Q: What is the target, and where does the binder sit?

A: It is an MmcQ/YjbR family DNA-binding protein from an Acidimicrobiales bacterium, possibly just one domain of it. The site spans helical surfaces and neighboring loops and strands. All structures and outcomes here are computed by a structural model, so they are plausible but untested.

Q: We have the target sequence: MLNKLRSVVLSLPGVEERVSHHAPSFYVRSKSFCRFHDVEFGSDDRVALWCRAPSGAAAELSTAEPERFFQPTPSASGVFADWLGVYLDTVGSDAPDWKELGAMLEEAYRLVAPKRLAAELDQR

The starting binder is a nanobody, numbered sequentially along its chain: EVQLVESGGGLVQPGGSLRLSCAASGFNIGVYAVAWFRQAPGKEREGVSGIAPAQGRTYYADSVKGRFTISSDNAKNTVYLQMNSLRPEDTAVYYCARGRPWGVRALDPSNADYWGKGTLVTVSS

Predicted complex (target, then binder):
């Protein structure tokens, strides 16, 4: 899972991996947009990613599809407000689709990336 | 219940303009992507234009770039498609669709989970 996530997000312009609070985290210019969580990195027994999402989307998606999506840590003033949690250890019809996840991670990136770096994606 | 209602279709001469509206209910257009698709007789449904939530980033099929403009009014929960410099090949039933907040750039109908009934646009002399 982590290596697959790396292959997706490190392909985006200017993305760097750092460890933040014992979890692999992905940044563009100093702004994080994605984190990886599993047992090794201090999560519960689930494997998941967290990513930035449009305001309100995490609440709506986690309500509509709770087997796939969750809100990582609700906090009115916290760093992870408006972040979407996505389970990666799901199976069957709820199994992760890395094509969909790639599109999701690109949108998370675009929410924080400088416009000139995001524009490189438009030319691909 | 999620509903999308298109309006504004009609008969127009080549070079003319129309503005389509997509009134959404049962969800907040600021949270989901909304896109326009069209289907001409005997052809596959194709993506025309899409608008991403939050930032309002817009996407266009190459055949309509520079002529069509997608926009939204979140207070009215409505998405618009301004169609200028219309051509006979723009004749189609136009559908509004809701999709995931991501993937709208591809203008792929498989990303859509709810569809309107469509509005007919005819461009003819």
């Amino acid at each position: 899972m982590l290596n697959k996530l790396r292959s997706v997000v490190l392909s985006l312009p200017g993305v760097e991996e750092r460890v933040s609070h014992h979890a692999p985290s992905f940044y563009v210019r100093s702004k994080s947009f994605c984190r990886f969580h599993d047992v090794e990195f201090g999560s519960d027994d689930r494997v998941a990613l967290w990513c930035r999402a449009p305001s309100g989307a995490a609440a709506e998606l986690s309500t509509a599809e709770p087997e796939r999506f969750f809100q990582p840590t609700p906090s009115a003033s916290g760093v992870f407000a408006d972040w979407l949690g996505v389970y990666l250890d799901t199976v069957g019809s709820d199994a992760p689709d890395w094509k969909e996840l790639g599109a999701m991670l690109e949108e998370a990136y675009r929410l924080v990336a400088p416009k000139r770096l995001a524009a490189e994606l438009d030319q691909r | 219940e999620v509903q999308l209602v298109e309006s504004g279709g009609g008969l127009v001469q080549p070079g003319g303009s129309l503005r389509l509206s997509c009134a959404a209910s049962g969800f907040n257009i600021g949270v989901y992507a909304v896109a326009w698709f069209r289907q001409a007789p005997g052809k596959e449904r194709e993506g025309v234009s899409g608008i991403a939530p939050a930032q309002g980033r817009t996407y266009y099929a190459d055949s309509v770039k520079g002529r069509f403009t997608i926009s939204s009014d979140n207070a009215k929960n409505t998405v618009y498609l301004q169609m200028n410099s219309l051509r006979p090949e723009d004749t189609a039933v136009y559908y509004c669709a809701r999709g995931r907040p991501w993937g709208v750039r591809a203008l792929d109908p498989s990303n859509a989970d709810y569809w309107g009934k469509g509005t007919l646009v005819t461009v003819s002399s």

Each design mutates the reference, the best binder so far. What do p.Pro101Arg and p.Gly103Ser in CDR3 do?

A: They are predicted to destabilize the complex. Binder Pro101 rests against target Pro54 and Leu61, while binder Gly103 has no lasting contact. The variant cannot be placed reliably, but a charged arginine plausibly suits those nonpolar neighbors poorly.

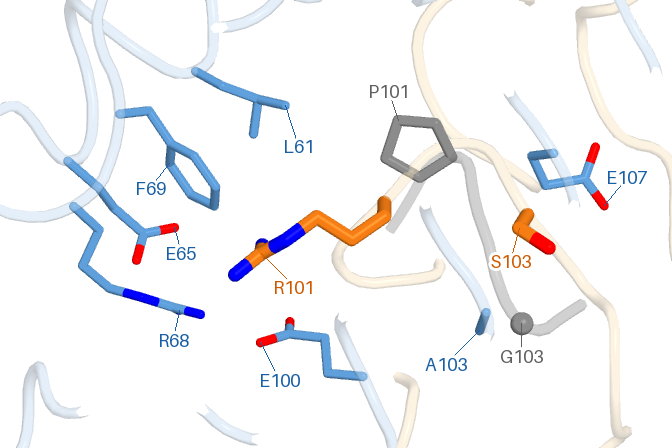
p.Pro101Arg and p.Gly103Ser are overlaid on the earlier pose near target Leu61 and Glu107, with old side chains gray, new ones orange and target residues blue. Throughout, dashed lines are the polar contacts of just the one model drawn; the discussion ignores those that don't recur across predictions.

Q: What about p.Val34Met in CDR1 with p.Arg57Lys in CDR2?

A: Predicted affinity is higher, and this becomes the reference. Binder position 34 stays out of contact. Lys57, like the arginine, lies near the positive target Arg110, but also touches it and forms a salt bridge with target Asp122. Binder Tyr32 and the Gly103 backbone gain hydrogen bonds to target Glu60 and Glu107, respectively, while Val31 and Trp102 each lose a contact. The new polar bonds may explain the gain, though neither mutation is isolated.

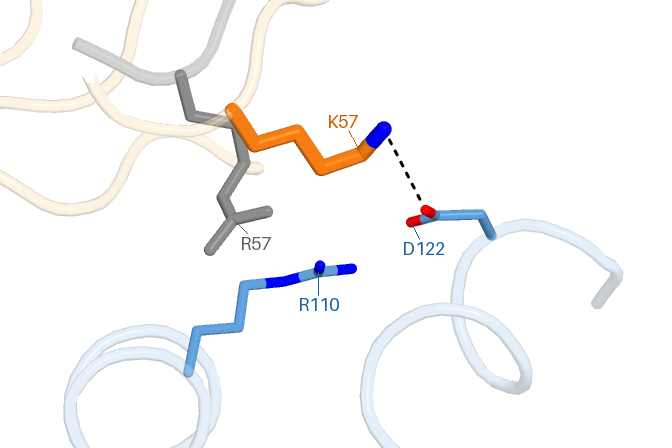
p.Arg57Lys is shown with target Arg110 and Asp122.

Q: And p.Pro101Tyr with p.Val104Arg, both in CDR3?

A: The pair is predicted to destabilize the complex greatly. It replaces the proline against target Pro54 and Leu61 and the valine against target Ala103 and Glu106. Two much larger side chains may crowd the loop, though no dependable pose emerges to show this.

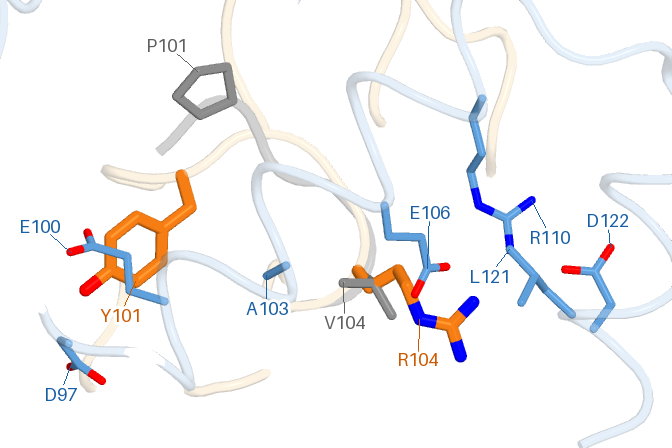
p.Pro101Tyr and p.Val104Arg are overlaid on the earlier pose near target Glu100, Ala103 and Glu106.

Q: How do p.Tyr32His in CDR1 and p.Arg100Lys in CDR3 fare?

A: Predicted affinity is much lower. In the reference, binder Tyr32 hydrogen-bonds to target Glu60, and binder Arg100 forms salt bridges with target Glu65 and Glu100. Histidine is shorter and lysine offers fewer hydrogen bonds, which may matter, but the new contacts are unresolved.

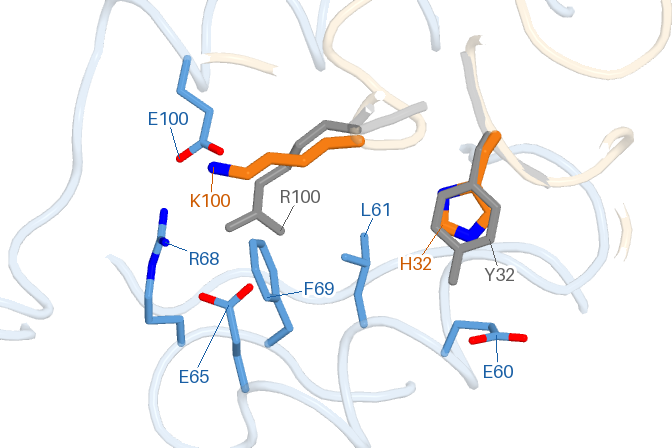
p.Arg100Lys and p.Tyr32His are overlaid on the earlier pose near target Glu60, Glu65 and Glu100.

Q: What follows from p.Ala52Tyr in CDR2 with p.Trp102Arg, p.Gly103Lys and p.Asp108Glu in CDR3?

A: A large destabilization is predicted, with no reliable placement. Binder Ala52 and Asp108 only graze the target, but Trp102 lies against target Leu61, Glu100, Ala103 and Met104, and the Gly103 backbone bonds to target Glu107. Putting charges on this partly hydrophobic patch is a likely cost.

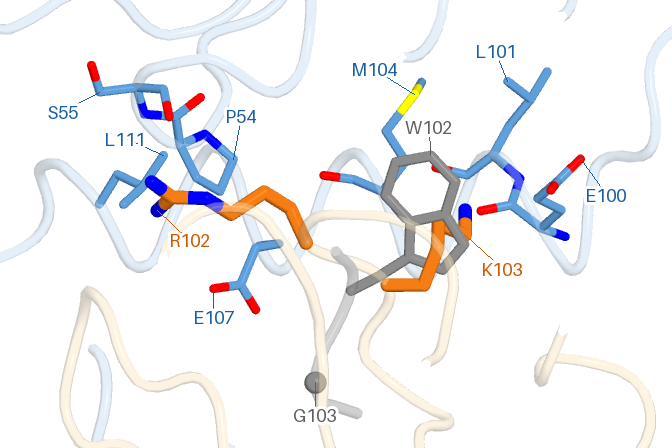
p.Trp102Arg and p.Gly103Lys are overlaid on the earlier pose near target Met104 and Glu107.

Q: Take p.Tyr32Ile, p.Pro53Ser, p.Tyr59Asn and p.Trp102His, across all three CDRs.

A: Predicted affinity falls sharply, and the pose is uncertain. Isoleucine cannot make binder Tyr32's hydrogen bond, and histidine offers less nonpolar surface than Trp102. Binder Pro53 touches target Pro54, while Tyr59 only brushes target Arg110. The loss cannot be assigned to one mutation.

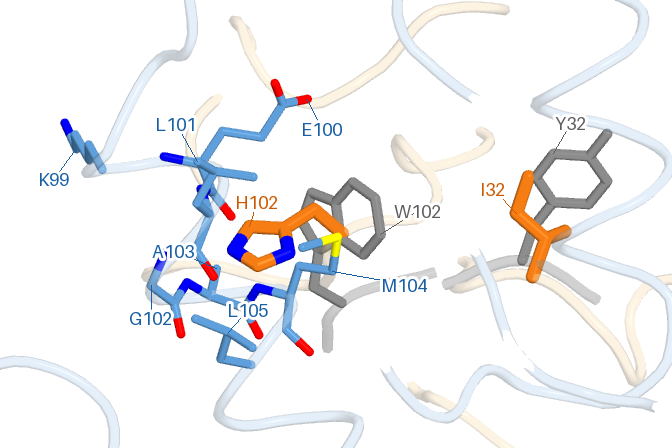
p.Trp102His and p.Tyr32Ile are overlaid on the earlier pose, with target Glu100, Ala103 and Met104.

Q: What of p.Val31Ala, p.Pro53Ser, p.Pro101Gln and p.Arg105Glu, also spread over the three loops?

A: These are predicted to destabilize the complex severely. Binder Val31 meets target Gly56 and Ala57, both prolines meet target Pro54, and Arg105 touches target Ala103. No clear pose results, but the set trims nonpolar surface and brings a negative charge toward an acidic helix, both plausible penalties.

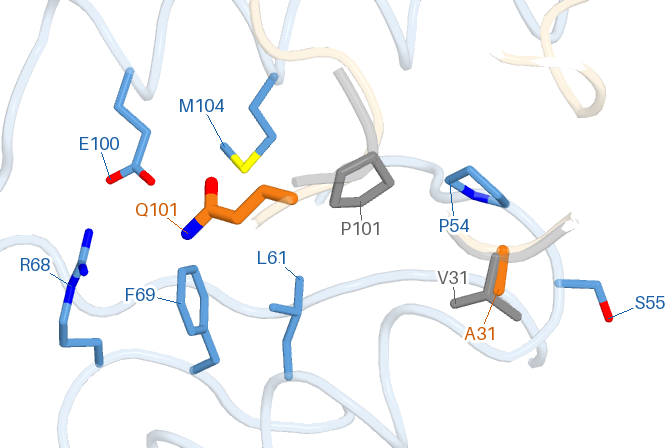
p.Pro101Gln and p.Val31Ala are overlaid on the earlier pose near target Pro54 and Leu61.

Q: And p.Pro53Arg in CDR2 with p.Pro101Leu, p.Gly103Phe and p.Ala112Phe in CDR3?

A: Predicted affinity is much higher, making this the reference. The pose shifts. Where the proline met target Pro54 and Leu61, binder Leu101 reaches target Leu61, Phe69, Glu100 and Met104. Binder Phe103 trades glycine's backbone hydrogen bond for side-chain contact with target Ala103, Met104 and Glu107. Binder Arg53 loses the proline's contact, and position 112 still has none.

In CDR1, the Asn28 backbone gains a hydrogen bond to target Glu60, Val31 touches that residue, and Tyr32 meets target Leu61. Tyr32's hydrogen bond and Lys57's salt bridge disappear. Fuller coverage of the hydrophobic patch probably outweighs those losses, although the four mutations share the credit.

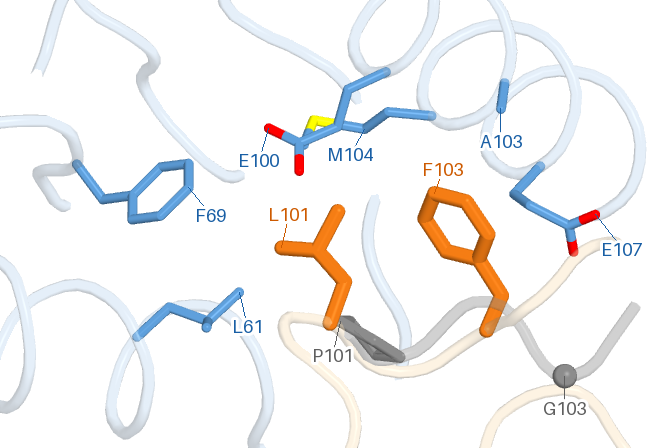
p.Pro101Leu and p.Gly103Phe are shown with target Leu61, Phe69 and Met104, the earlier binder overlaid on the new pose.

Q: What happens with p.Phe27Trp in CDR1 and p.Arg100Glu, p.Phe103Leu and p.Arg105Phe in CDR3?

A: The complex is predicted to be far less stable. Binder Phe27 and Arg100 make only glancing contact in this reference, but Arg105 forms salt bridges with target Glu106 and Glu107 and a hydrogen bond to the target Ala103 backbone. Phenylalanine can do neither. The new glutamate may also repel the target's acids, and leucine lacks Phe103's flat ring, though the variant's pose is unresolved.

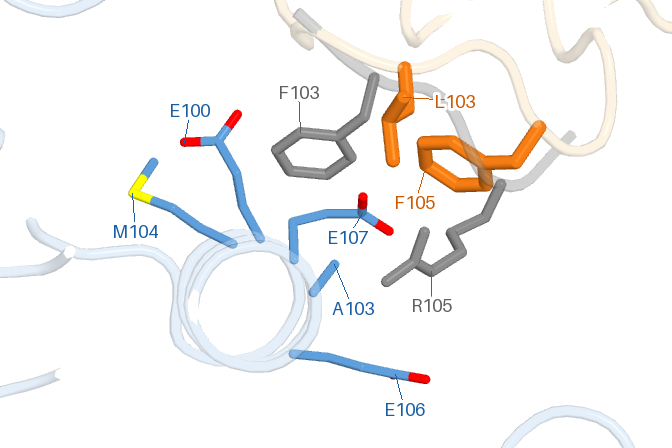
p.Phe103Leu and p.Arg105Phe are overlaid on the earlier pose near target Ala103, Glu106 and Glu107.

Q: How about p.Tyr32Val in CDR1 with p.Ala54Glu in CDR2?

A: Predicted affinity is much lower. Binder Tyr32 lies against target Glu60 and Leu61, and Ala54 against target Pro54, but neither replacement keeps a lasting contact. Binder Asn28 also loses its hydrogen bond. Valine seems too short, and glutamate may be a poor partner for the proline ring.

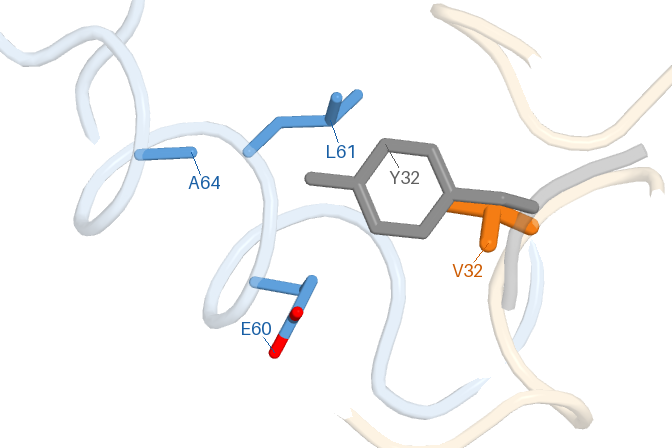
p.Tyr32Val is shown with target Glu60, Leu61 and Ala64.

Q: Consider p.Val31Tyr and p.Tyr32Asp in CDR1, p.Ala54Asn in CDR2 and p.Arg105Ser in CDR3.

A: The prediction is strong destabilization, without a trustworthy pose. Binder Val31, which touches target Ala57 and Glu60, grows bulky, and Ala54 turns polar beside target Pro54. Aspartate would put a negative charge by target Glu60, and serine cannot make Arg105's salt bridges. Any of these could contribute.

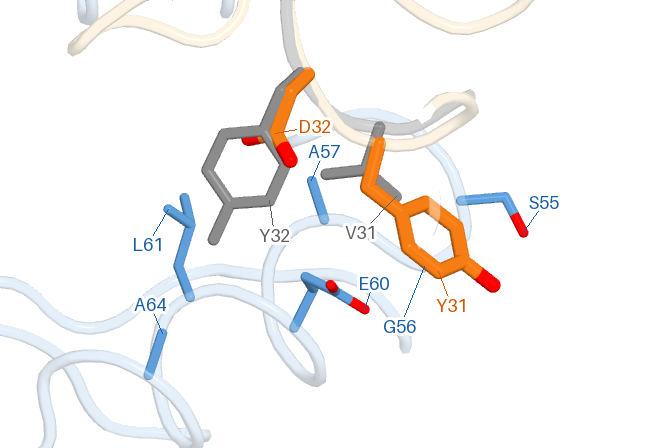
p.Val31Tyr and p.Tyr32Asp are overlaid on the earlier pose near target Ala57, Glu60 and Leu61.

Q: What do p.Tyr32Ile in CDR1 and p.Arg100Thr in CDR3 give?

A: Predicted affinity is lower. Binder Ile32 keeps the tyrosine's contacts with target Glu60 and Leu61, and Thr100 is as peripheral as the arginine, so the local contacts explain little. The cost may be indirect: binder Leu101 loses target Phe69, and Arg105 loses its salt bridge to target Glu106, despite a few new contacts elsewhere.

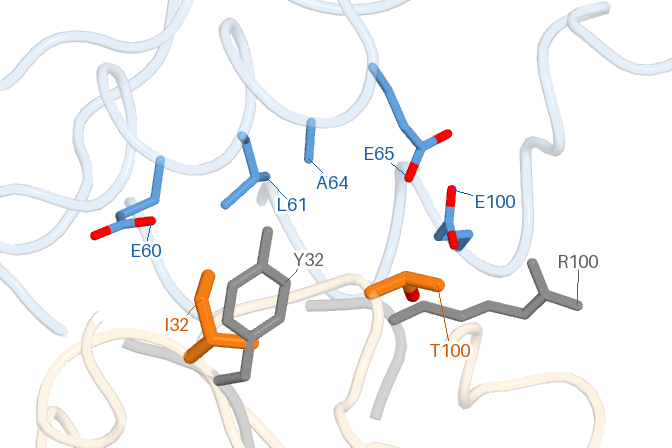
p.Tyr32Ile and p.Arg100Thr are shown with target Glu60, Leu61, Glu65 and Glu100.

Q: And p.Arg100Ser, p.Leu101Phe, p.Phe103Tyr and p.Arg105Lys, all in CDR3?

A: They are predicted to destabilize the complex substantially. Three look conservative, yet they alter both binder side chains added around target Met104, along with the arginine that bridges target Glu106 and Glu107. Shape may matter as much as chemical class, though the new arrangement is too uncertain to tell.

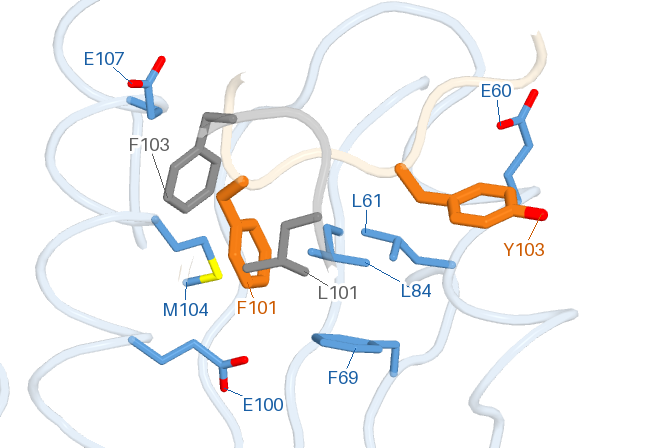
p.Leu101Phe and p.Phe103Tyr are shown with target Leu61, Phe69, Met104 and Glu107.

Q: What about p.Phe27Leu in CDR1 with p.Arg100Met, p.Phe103Met and p.Arg105Gly in CDR3?

A: Predicted affinity drops steeply, with no settled pose. Binder positions 27 and 100 have little contact to lose. Likelier costs are removing Arg105's side chain and swapping the rigid ring against target Ala103 and Met104 for a flexible methionine.

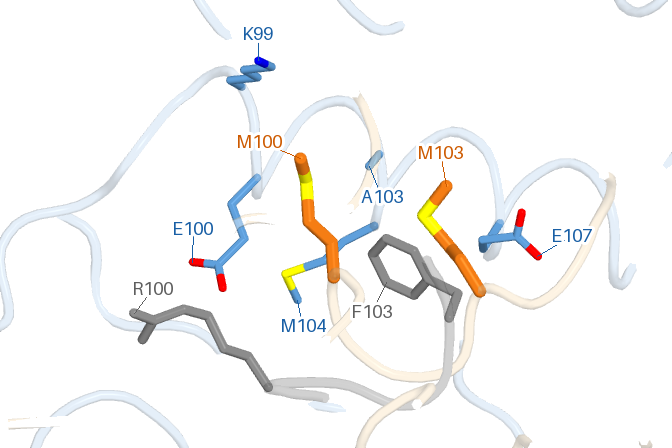
p.Phe103Met and p.Arg100Met are shown with target Glu100, Ala103 and Met104.

Q: How do p.Phe27Lys and p.Asn28Ser in CDR1 do with p.Leu101Gln and p.Arg105Asn in CDR3?

A: Major destabilization is predicted, and the binder cannot be positioned reliably. Binder Phe27 only skims target Glu60, and Asn28 bonds to it through the backbone, which serine could also do. More suspect are a polar glutamine beside target Leu61, Phe69 and Met104, and the loss of Arg105's charge.

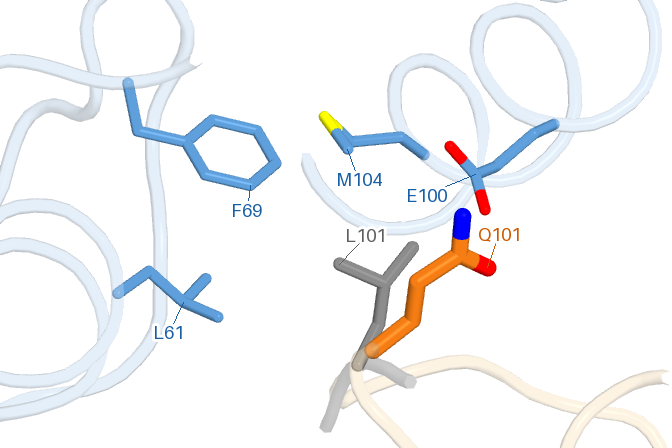
p.Leu101Gln is overlaid on the earlier pose among target Leu61, Phe69, Glu100 and Met104.

Q: And the CDR3 pair p.Leu101Phe and p.Arg105Asn?

A: Predicted affinity is far lower. Binder Phe101 touches the same target residues as the leucine, but Asn105 merely grazes target Ala103, without arginine's salt bridges or hydrogen bond. CDR2 also loses contacts, and a new salt bridge from binder Arg100 to target Glu100 does not compensate. This points toward position 105, without clearing the phenylalanine.

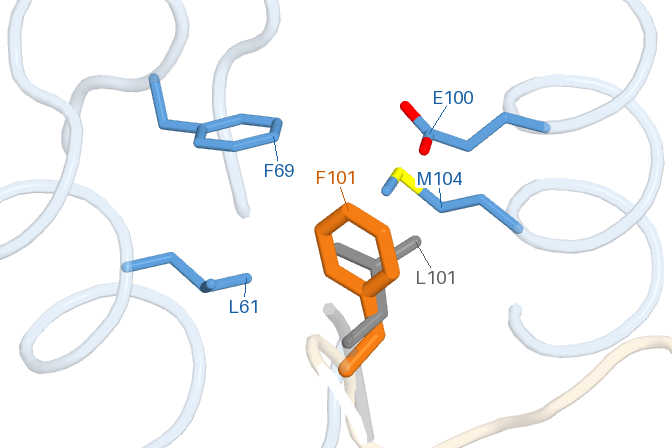
p.Leu101Phe is shown with target Leu61, Phe69, Glu100 and Met104.

Q: What comes of p.Ala54Tyr and p.Gln55Tyr in CDR2?

A: They are predicted to destabilize the complex greatly. Binder Tyr54 keeps target Pro54 and adds target Leu111. Tyr55 retains glutamine's hydrogen bond to target Glu107 but not its close fit there, and binder Leu101 loses target Phe69. The rings may nudge the binder out of position, though these modest changes hardly explain so large a loss.

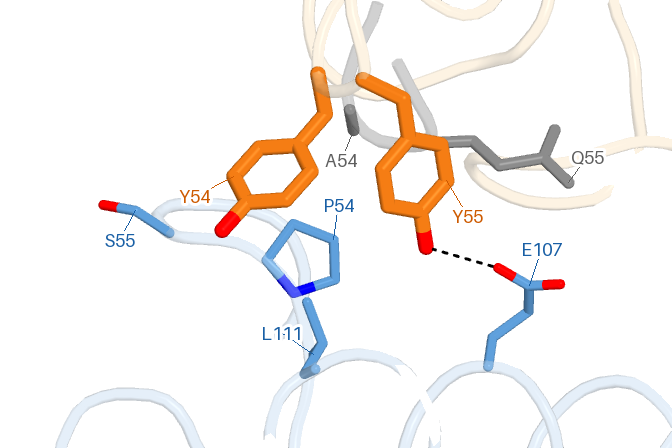
p.Gln55Tyr and p.Ala54Tyr are shown with target Pro54, Glu107 and Leu111.

Q: Which design is best overall?

A: The one carrying p.Val34Met, p.Pro53Arg, p.Arg57Lys, p.Pro101Leu, p.Gly103Phe and p.Ala112Phe. Its predicted affinity is much higher than the starting binder's, with moderate confidence in the interface.

Its sequence is: EVQLVESGGGLVQPGGSLRLSCAASGFNIGVYAMAWFRQAPGKEREGVSGIARAQGKTYYADSVKGRFTISSDNAKNTVYLQMNSLRPEDTAVYYCARGRLWFVRALDPSNFDYWGKGTLVTVSS

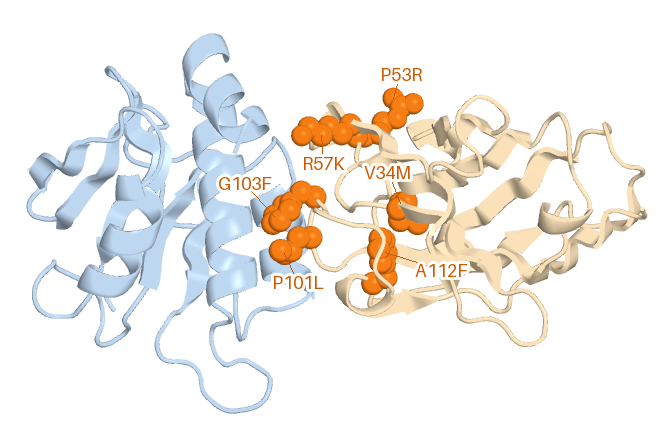
The whole final complex shows the target in pale blue, the binder in pale orange and side chains differing from the start as orange spheres.

Q: What does this target want from a binder?

A: The predictions favor a hydrophobic CDR3 center, with Leu101, Trp102 and Phe103 covering the patch around target Leu61, Phe69 and Met104. Beside it, they favor the long, positive Arg105, which pairs with target Glu106 and Glu107. In CDR1, compact Val31, aromatic Tyr32 and the Asn28 backbone gather around target Glu60. In CDR2, small Ala54 meets target Pro54, and polar Gln55 bonds to target Glu107.

They disfavor charged or polar replacements at binder positions 101 to 103, replacing Arg105, shrinking Tyr32, and adding bulk at 54 and 55. Because every mutation comes with others, these preferences are inferences from combinations.